Variants of a minibinder against a RelE/ParE family toxin

The starting design was a helical minibinder of 92 residues, set against the strands and neighbouring loops and helices of a bacterial RelE/ParE family toxin from a type II toxin-antitoxin system. Every structure and binding outcome described here came from computation rather than experiment.

Target sequence: MSYKIDITRSAQKTLASLDRQTRRRIEFAIDNLANEPRPDGCRKLSGVSNTWRIRVGHYRVLYTIKDHHLLVTVIELGHRREIYR

Starting binder sequence: MSEEEYERTLRRLIREYAELDRRRGEVARAVRREPDADPVDVAIFMRGAYAYAVDALEQLRAGRAEIVRTPFYRDDMEVALSLAALLRRLLQ

Predicted structure:
Amino acid sequence: MSYKIDITRSAQKTLASLDRQTRRRIEFAIDNLANEPRPDGCRKLSGVSNTWRIRVGHYRVLYTIKDHHLLVTVIELGHRREIYR
Amino acid sequence: MSEEEYERTLRRLIREYAELDRRRGEVARAVRREPDADPVDVAIFMRGAYAYAVDALEQLRAGRAEIVRTPFYRDDMEVALSLAALLRRLLQ
């Protein structure tokens, strides 16, 4: 059964800021979540309501799953080195 | 939830995430102590939660309350509240 994909405005702005090849890779991975919302290599974020992460190259894509609504919402994405002190 | 309560919650989330961002280093250190949490994931998530709250408030103030009340926006509020609660607990 197929999930609907919603992408937040913030995530869309982040996607738009990426080079074309990287953006297309991430968009392809996001589209695949419609048929497999928990793909191999996904990780659930402990302690936060039904939130998951996948890796696409050097990027991480954070999303939520609402199984009862068949909905995946991409919250945000960022580079694996996002955190700097 | 009334539109007024929704707006108040969004404004609170904006303030909370702005403060958490100012404490990014402290947040990252606290998250590292958690066995199943990743500070990079949390940092990206915090940026997304802040951006969500700002966007939702802008839509609401522009008179687009119908969009803000969709399941997509309401579910994101629950997620943003959940993350803020987790981080507040970790910083105790």

Helix 2 of the binder supplied most of the interface. Its I44 and F45 rested on the target's strands around L62, while its D41 formed salt bridges with target R53 and R60, and its R47 with target E76 and E82. Binder helix 4 reached target V48, K66 and L71. Each mutant was made from the best design so far, called the incumbent, and compared with it.

In the D41Q and I44W mutant, predicted recognition of the target was far poorer than in the incumbent. No reliable bound structure emerged. The edits removed the charge that paired with target R53 and R60 and enlarged a closely surrounded side chain, so either could have been responsible.

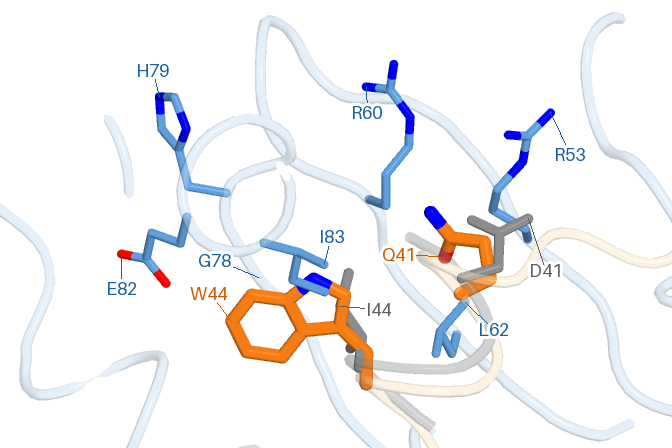
Binder edits D41Q and I44W, with old side chains gray, new ones orange, and target residues including R53, R60 and L62 blue. Only one of the repeated predictions is pictured each time, with dashes for its possible hydrogen bonds; the discussion ignores those that don't recur across predictions.

The computed verdict on D36G and G48A was essentially unchanged binding, and neither edit was kept. Both original residues had only grazed the target. Binder G36 now made a hydrogen bond with target S46, backbone to backbone, and A48 lay against target E76, without net benefit.

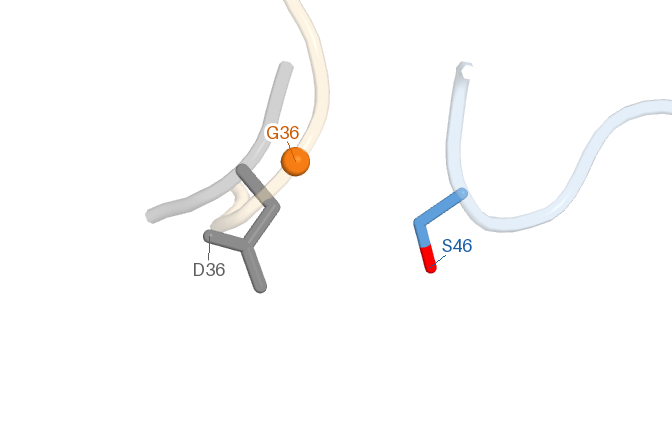
Binder edit D36G beside target S46.

With R24K and D41L in place, predicted binding was much weaker. Binder position 24 had no lasting contact before or after. L41 still lay against target L45, R53 and R60, but leucine cannot form salt bridges, which made the lost charge the likelier cause.

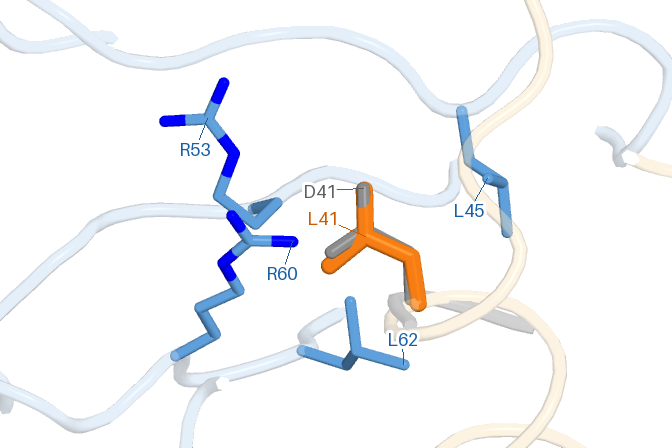
Binder edit D41L among target L45, R53, R60 and L62.

The P39W and D41V mutant was predicted to associate far less readily than the incumbent, and could not be placed on the target with confidence. Binder P39 had touched target I83, and D41 had paired with two arginines. The effects of added bulk and lost charge could not be separated.

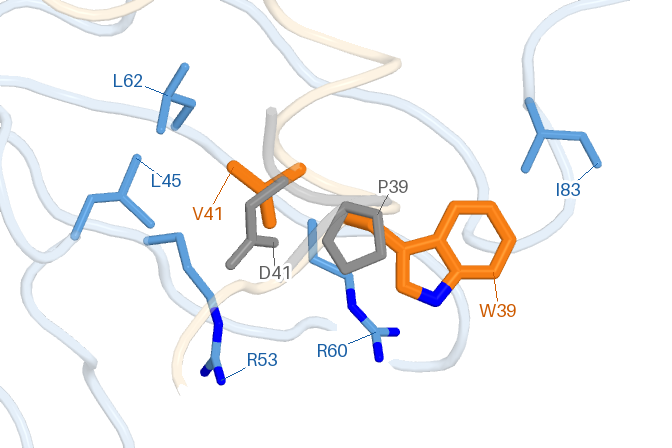
Binder edits P39W and D41V near target R53, R60 and I83.

In the F72I mutant, modelled recognition was about equal to the incumbent's, so phenylalanine stayed. Isoleucine preserved the contact with target L71 and added one with target D6. This part of helix 4 apparently had no special need for an aromatic ring.

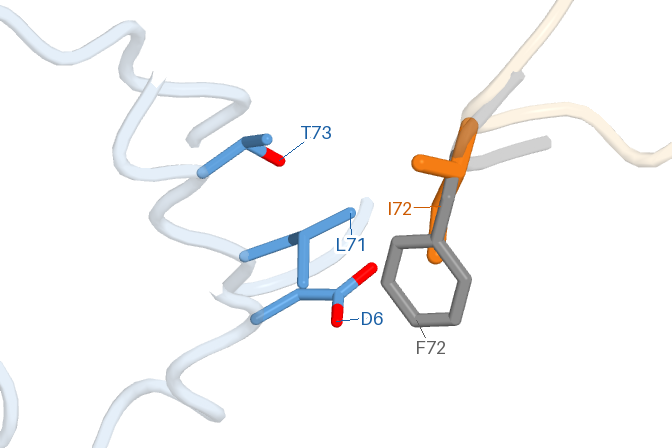
Binder edit F72I with target D6, L71 and T73.

For F45K and G48F, the prediction was greatly reduced binding, with no dependable model of the complex. Binder F45 had covered target V48, T51, L62 and I75, a largely nonpolar patch where lysine's charge would be costly to bury. Phenylalanine in place of glycine may also have crowded target I75 and E76.

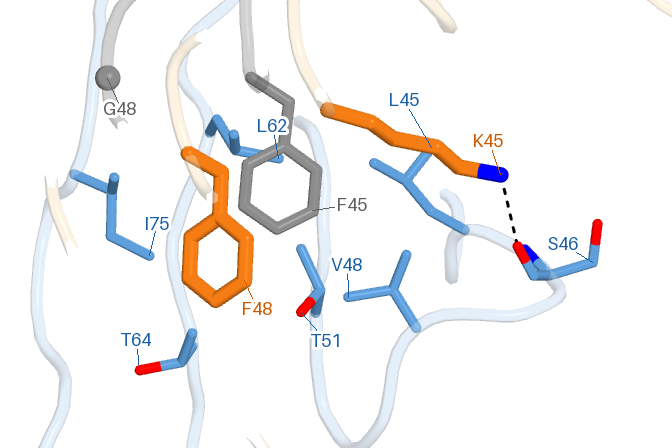
Binder edits F45K and G48F near target V48, T51, L62 and I75.

With D41T and I44N in place, binding was expected to be far weaker, and the binder's placement was uncertain. Threonine lacked the charge to pair with target R53 and R60. Asparagine put a polar amide where isoleucine had fitted against target L62 and the stretch from E76 to G78. Both changes plausibly contributed.

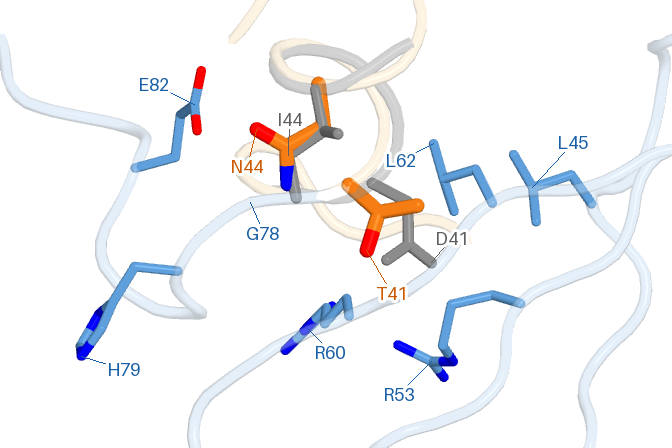
Binder edits D41T and I44N, laid onto the earlier design's pose, with target R53, R60, L62 and G78.

The mutant carrying D41Q and A43V associated much less readily in the prediction. Binder Q41 touched target L45 and L62 but made neither of aspartate's salt bridges. V43 settled against target I83, which alanine had only brushed, while binder I44 lost target E82. A new salt bridge from binder E58 to target R9 evidently did not compensate.

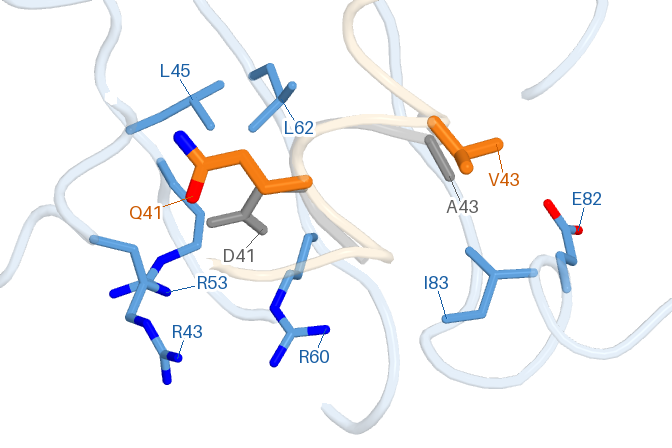
Binder edits D41Q and A43V with target L45, R53, R60, L62 and I83.

In the D41N and A43K mutant, computed recognition was far poorer, and no trustworthy complex was obtained. Asparagine is close to aspartate in shape but neutral, which again suggested that the target's arginines needed a charged partner. However, the long lysine introduced near target E82 and I83 could also have interfered.

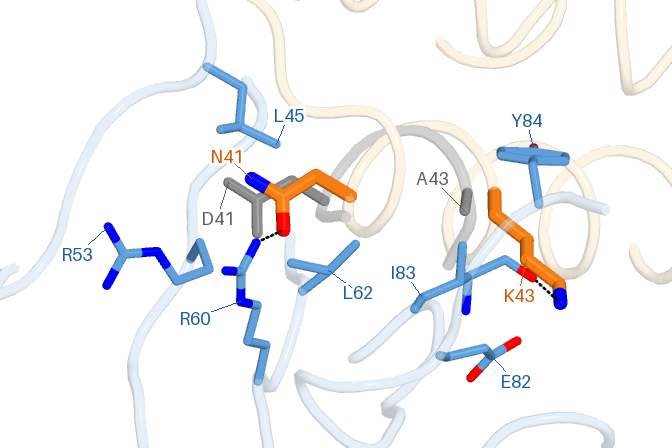
Binder edits D41N and A43K near target R53, R60, E82 and I83.

The verdict on A37L and D76S was improved predicted binding, and this mutant became the incumbent. Binder L37 just reached target S46, and S76 made only glancing contacts, as aspartate had. Elsewhere, binder E78 gained a salt bridge with target K66 and F72 met target T8, while V40 left target I83. The edited residues' own contacts did not explain the gain.

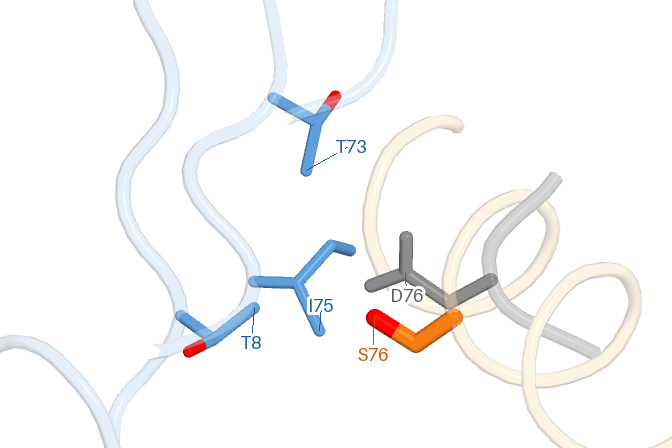
Binder edit D76S with target T8, T73 and I75.

With A65R and F72R added, modelled binding was stronger than the incumbent's, and both were carried forward. Binder position 65 remained out of steady contact. R72 kept phenylalanine's contacts with target D6 and T8, gave up T73, and formed a salt bridge with D6. Binder A28, P39 and V40 also closed on target I83. The new charge pair was chemically sensible, but neither edit could be credited alone.

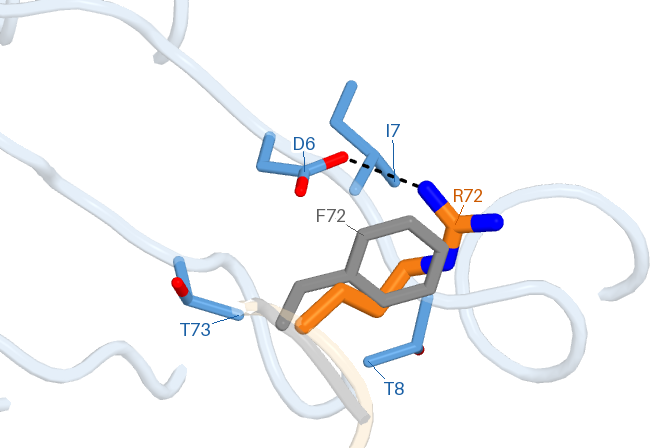
Binder edit F72R beside target D6, I7, T8 and T73.

The I44E and F45W mutant was expected to associate far less readily. Of isoleucine's broad footprint, binder E44 retained only target G78. W45 lost target T51 and I75 and met R53 instead. An acid close to target E76 and E82 was probably unfavorable, and the larger ring may have fitted poorly.

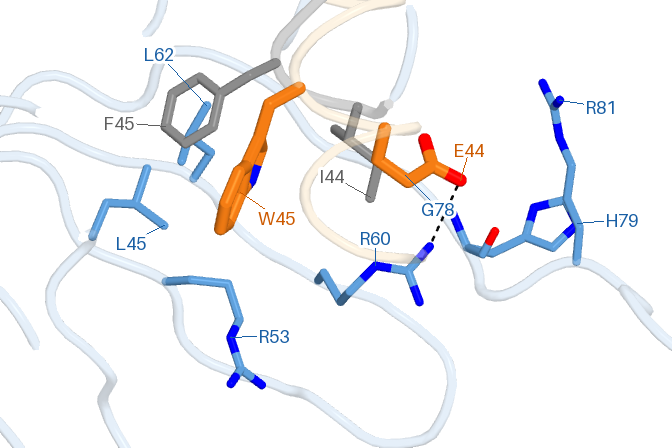
Binder edits I44E and F45W among target L45, R53, L62 and G78.

In the R72I and A85R mutant, predicted recognition roughly matched that of the incumbent, which was retained. Binder position 85 made no persistent contact in either form. I72 lay against target D6, I7 and T8 without a salt bridge, suggesting that the charge pair with D6 was dispensable.

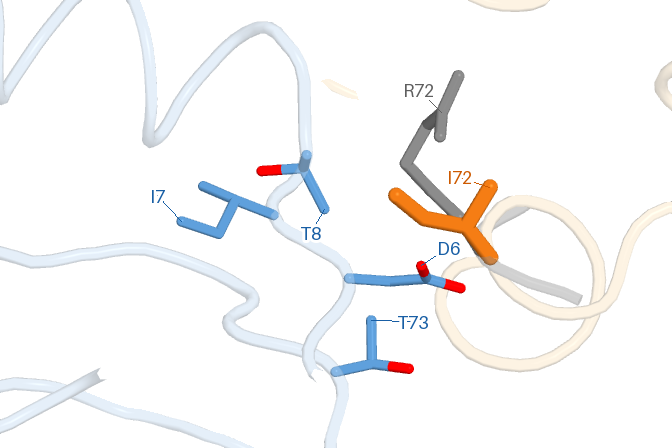
Binder edit R72I with target D6, I7, T8 and T73.

The computed verdict on D38A and G48N was sharply reduced binding. Alanine abolished the salt bridge from binder D38 to target R60, and binder V40 also lost that arginine. N48 pressed on target E76, which glycine had scarcely reached. Lost charge, crowding or both could have accounted for the decline.

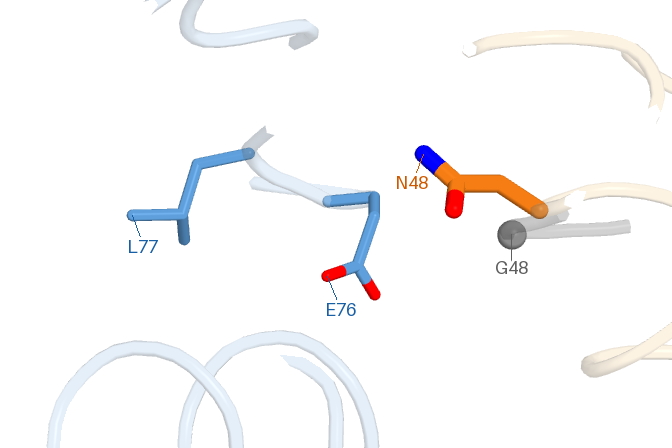
Binder edit G48N beside target E76 and L77.

With L83F in place, predicted binding was weaker. Phenylalanine touched target V48 just as leucine had, but binder S82 lost a hydrogen bond to the backbone of target G47, and binder P39 and V40 parted from target I83. The larger side chain may have shifted the way the binder sat.

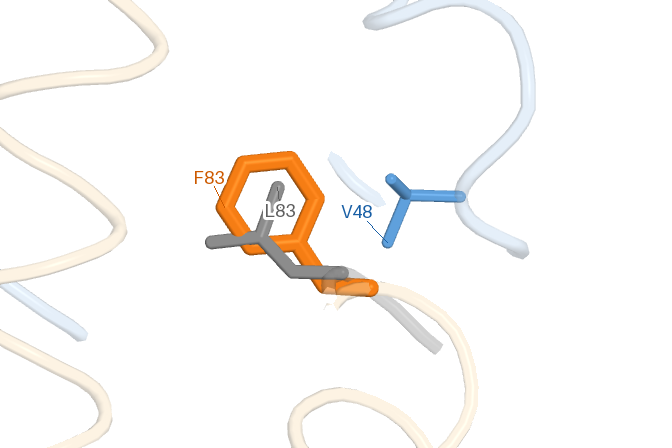
Binder edit L83F beside target V48.

The D41E and R47S mutant was modelled as associating much less readily. Binder E41 preserved the salt bridges with target R53 and R60. Serine, however, made none of R47's interactions, which had included salt bridges with target E76 and E82 and a hydrogen bond to the backbone of target L77. That loss seemed the likelier cause, although a cost from the longer glutamate was not excluded.

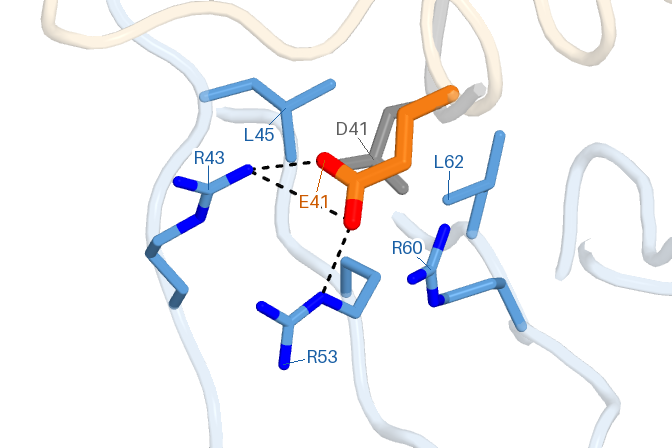
Binder edit D41E among target R43, L45, R53, R60 and L62.

In the R24A and R72I mutant, computed recognition was about level with the incumbent's, and the edits were set aside. Binder A24 gave up a hydrogen bond to the backbone of target R85, and I72 again lost the salt bridge with target D6 while gaining contact with I7. Neither polar interaction appeared essential.

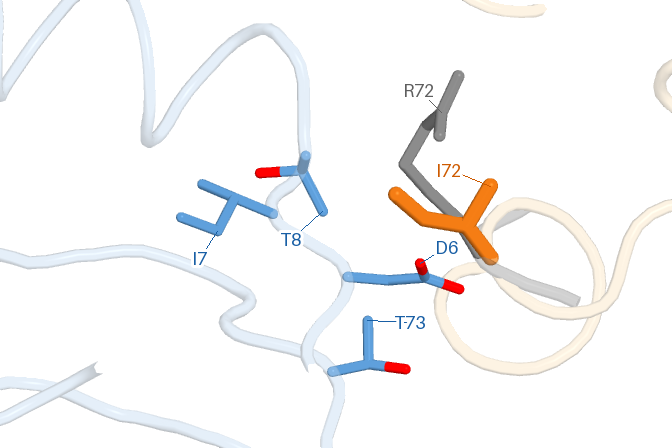
Binder edit R72I near target D6, I7, T8 and T73.

For F45L, the prediction was improved binding, and the edit was kept. The binder's new leucine held target T51, L62 and I75 but released the target's own L45, which binder L37 now touched. Binder A43 and P71 gained target E82 and L71, respectively, while some contacts with target I83 and R60 lapsed. As the only edit, F45L accounted for the gain, perhaps because a smaller nonpolar side chain let its neighbours settle closer.

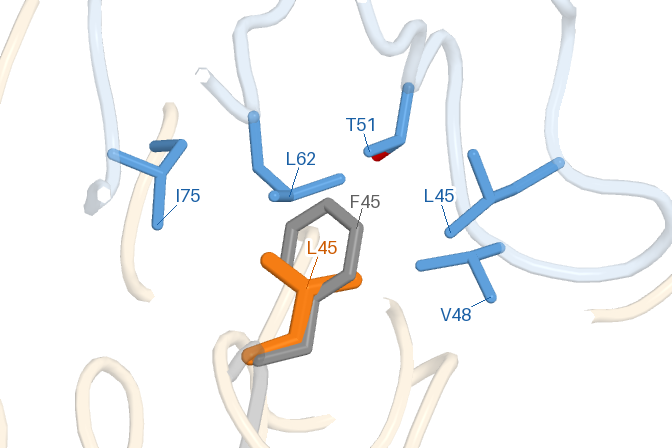
Binder edit F45L with target L45, V48, T51, L62 and I75.

This last mutant was the best of the series. It carried A37L, F45L, A65R, F72R and D76S, had a confidently modelled interface, and was predicted to bind far better than the starting design.

Final binder sequence: MSEEEYERTLRRLIREYAELDRRRGEVARAVRREPDLDPVDVAILMRGAYAYAVDALEQLRAGRREIVRTPRYRDSMEVALSLAALLRRLLQ

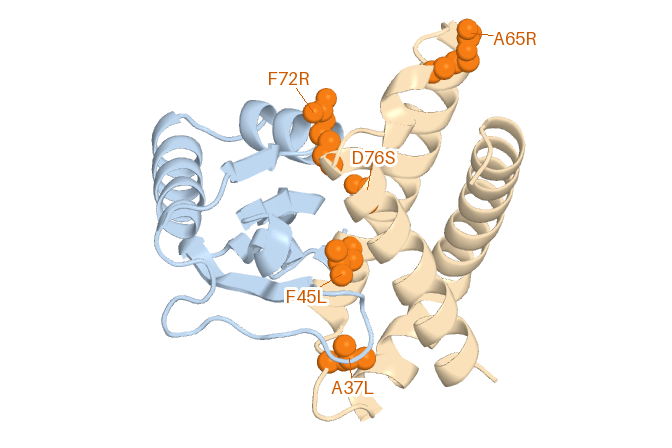
The whole final complex, with the target pale blue, the binder pale orange, and side chains that differ from the start as orange spheres.

The predictions favored a binder whose helix 2 offered a compact nonpolar centre flanked by complementary charges. At the centre, isoleucine at binder position 44 and leucine at 45 covered target T51, L62 and I75 to G78. On one side, binder D38 and D41 met target R60, with D41 also pairing with R53. On the other, binder R47 engaged target E76 and E82. Every mutant that removed the charge at position 41 fared far worse, although the evidence for positions 38, 41, 44 and 47 came entirely from paired edits.

Around this centre, the predictions preferred leucine to phenylalanine at binder position 83, against target V48, and accepted either arginine or isoleucine at 72. Binder D55 paired with target R9, and D75 and E78 with target K66, but these were never varied. The changes to avoid, on the computed evidence, were loss of the flanking charges, polar or bulkier side chains at 44 and 45, and possibly anything larger than alanine at 48.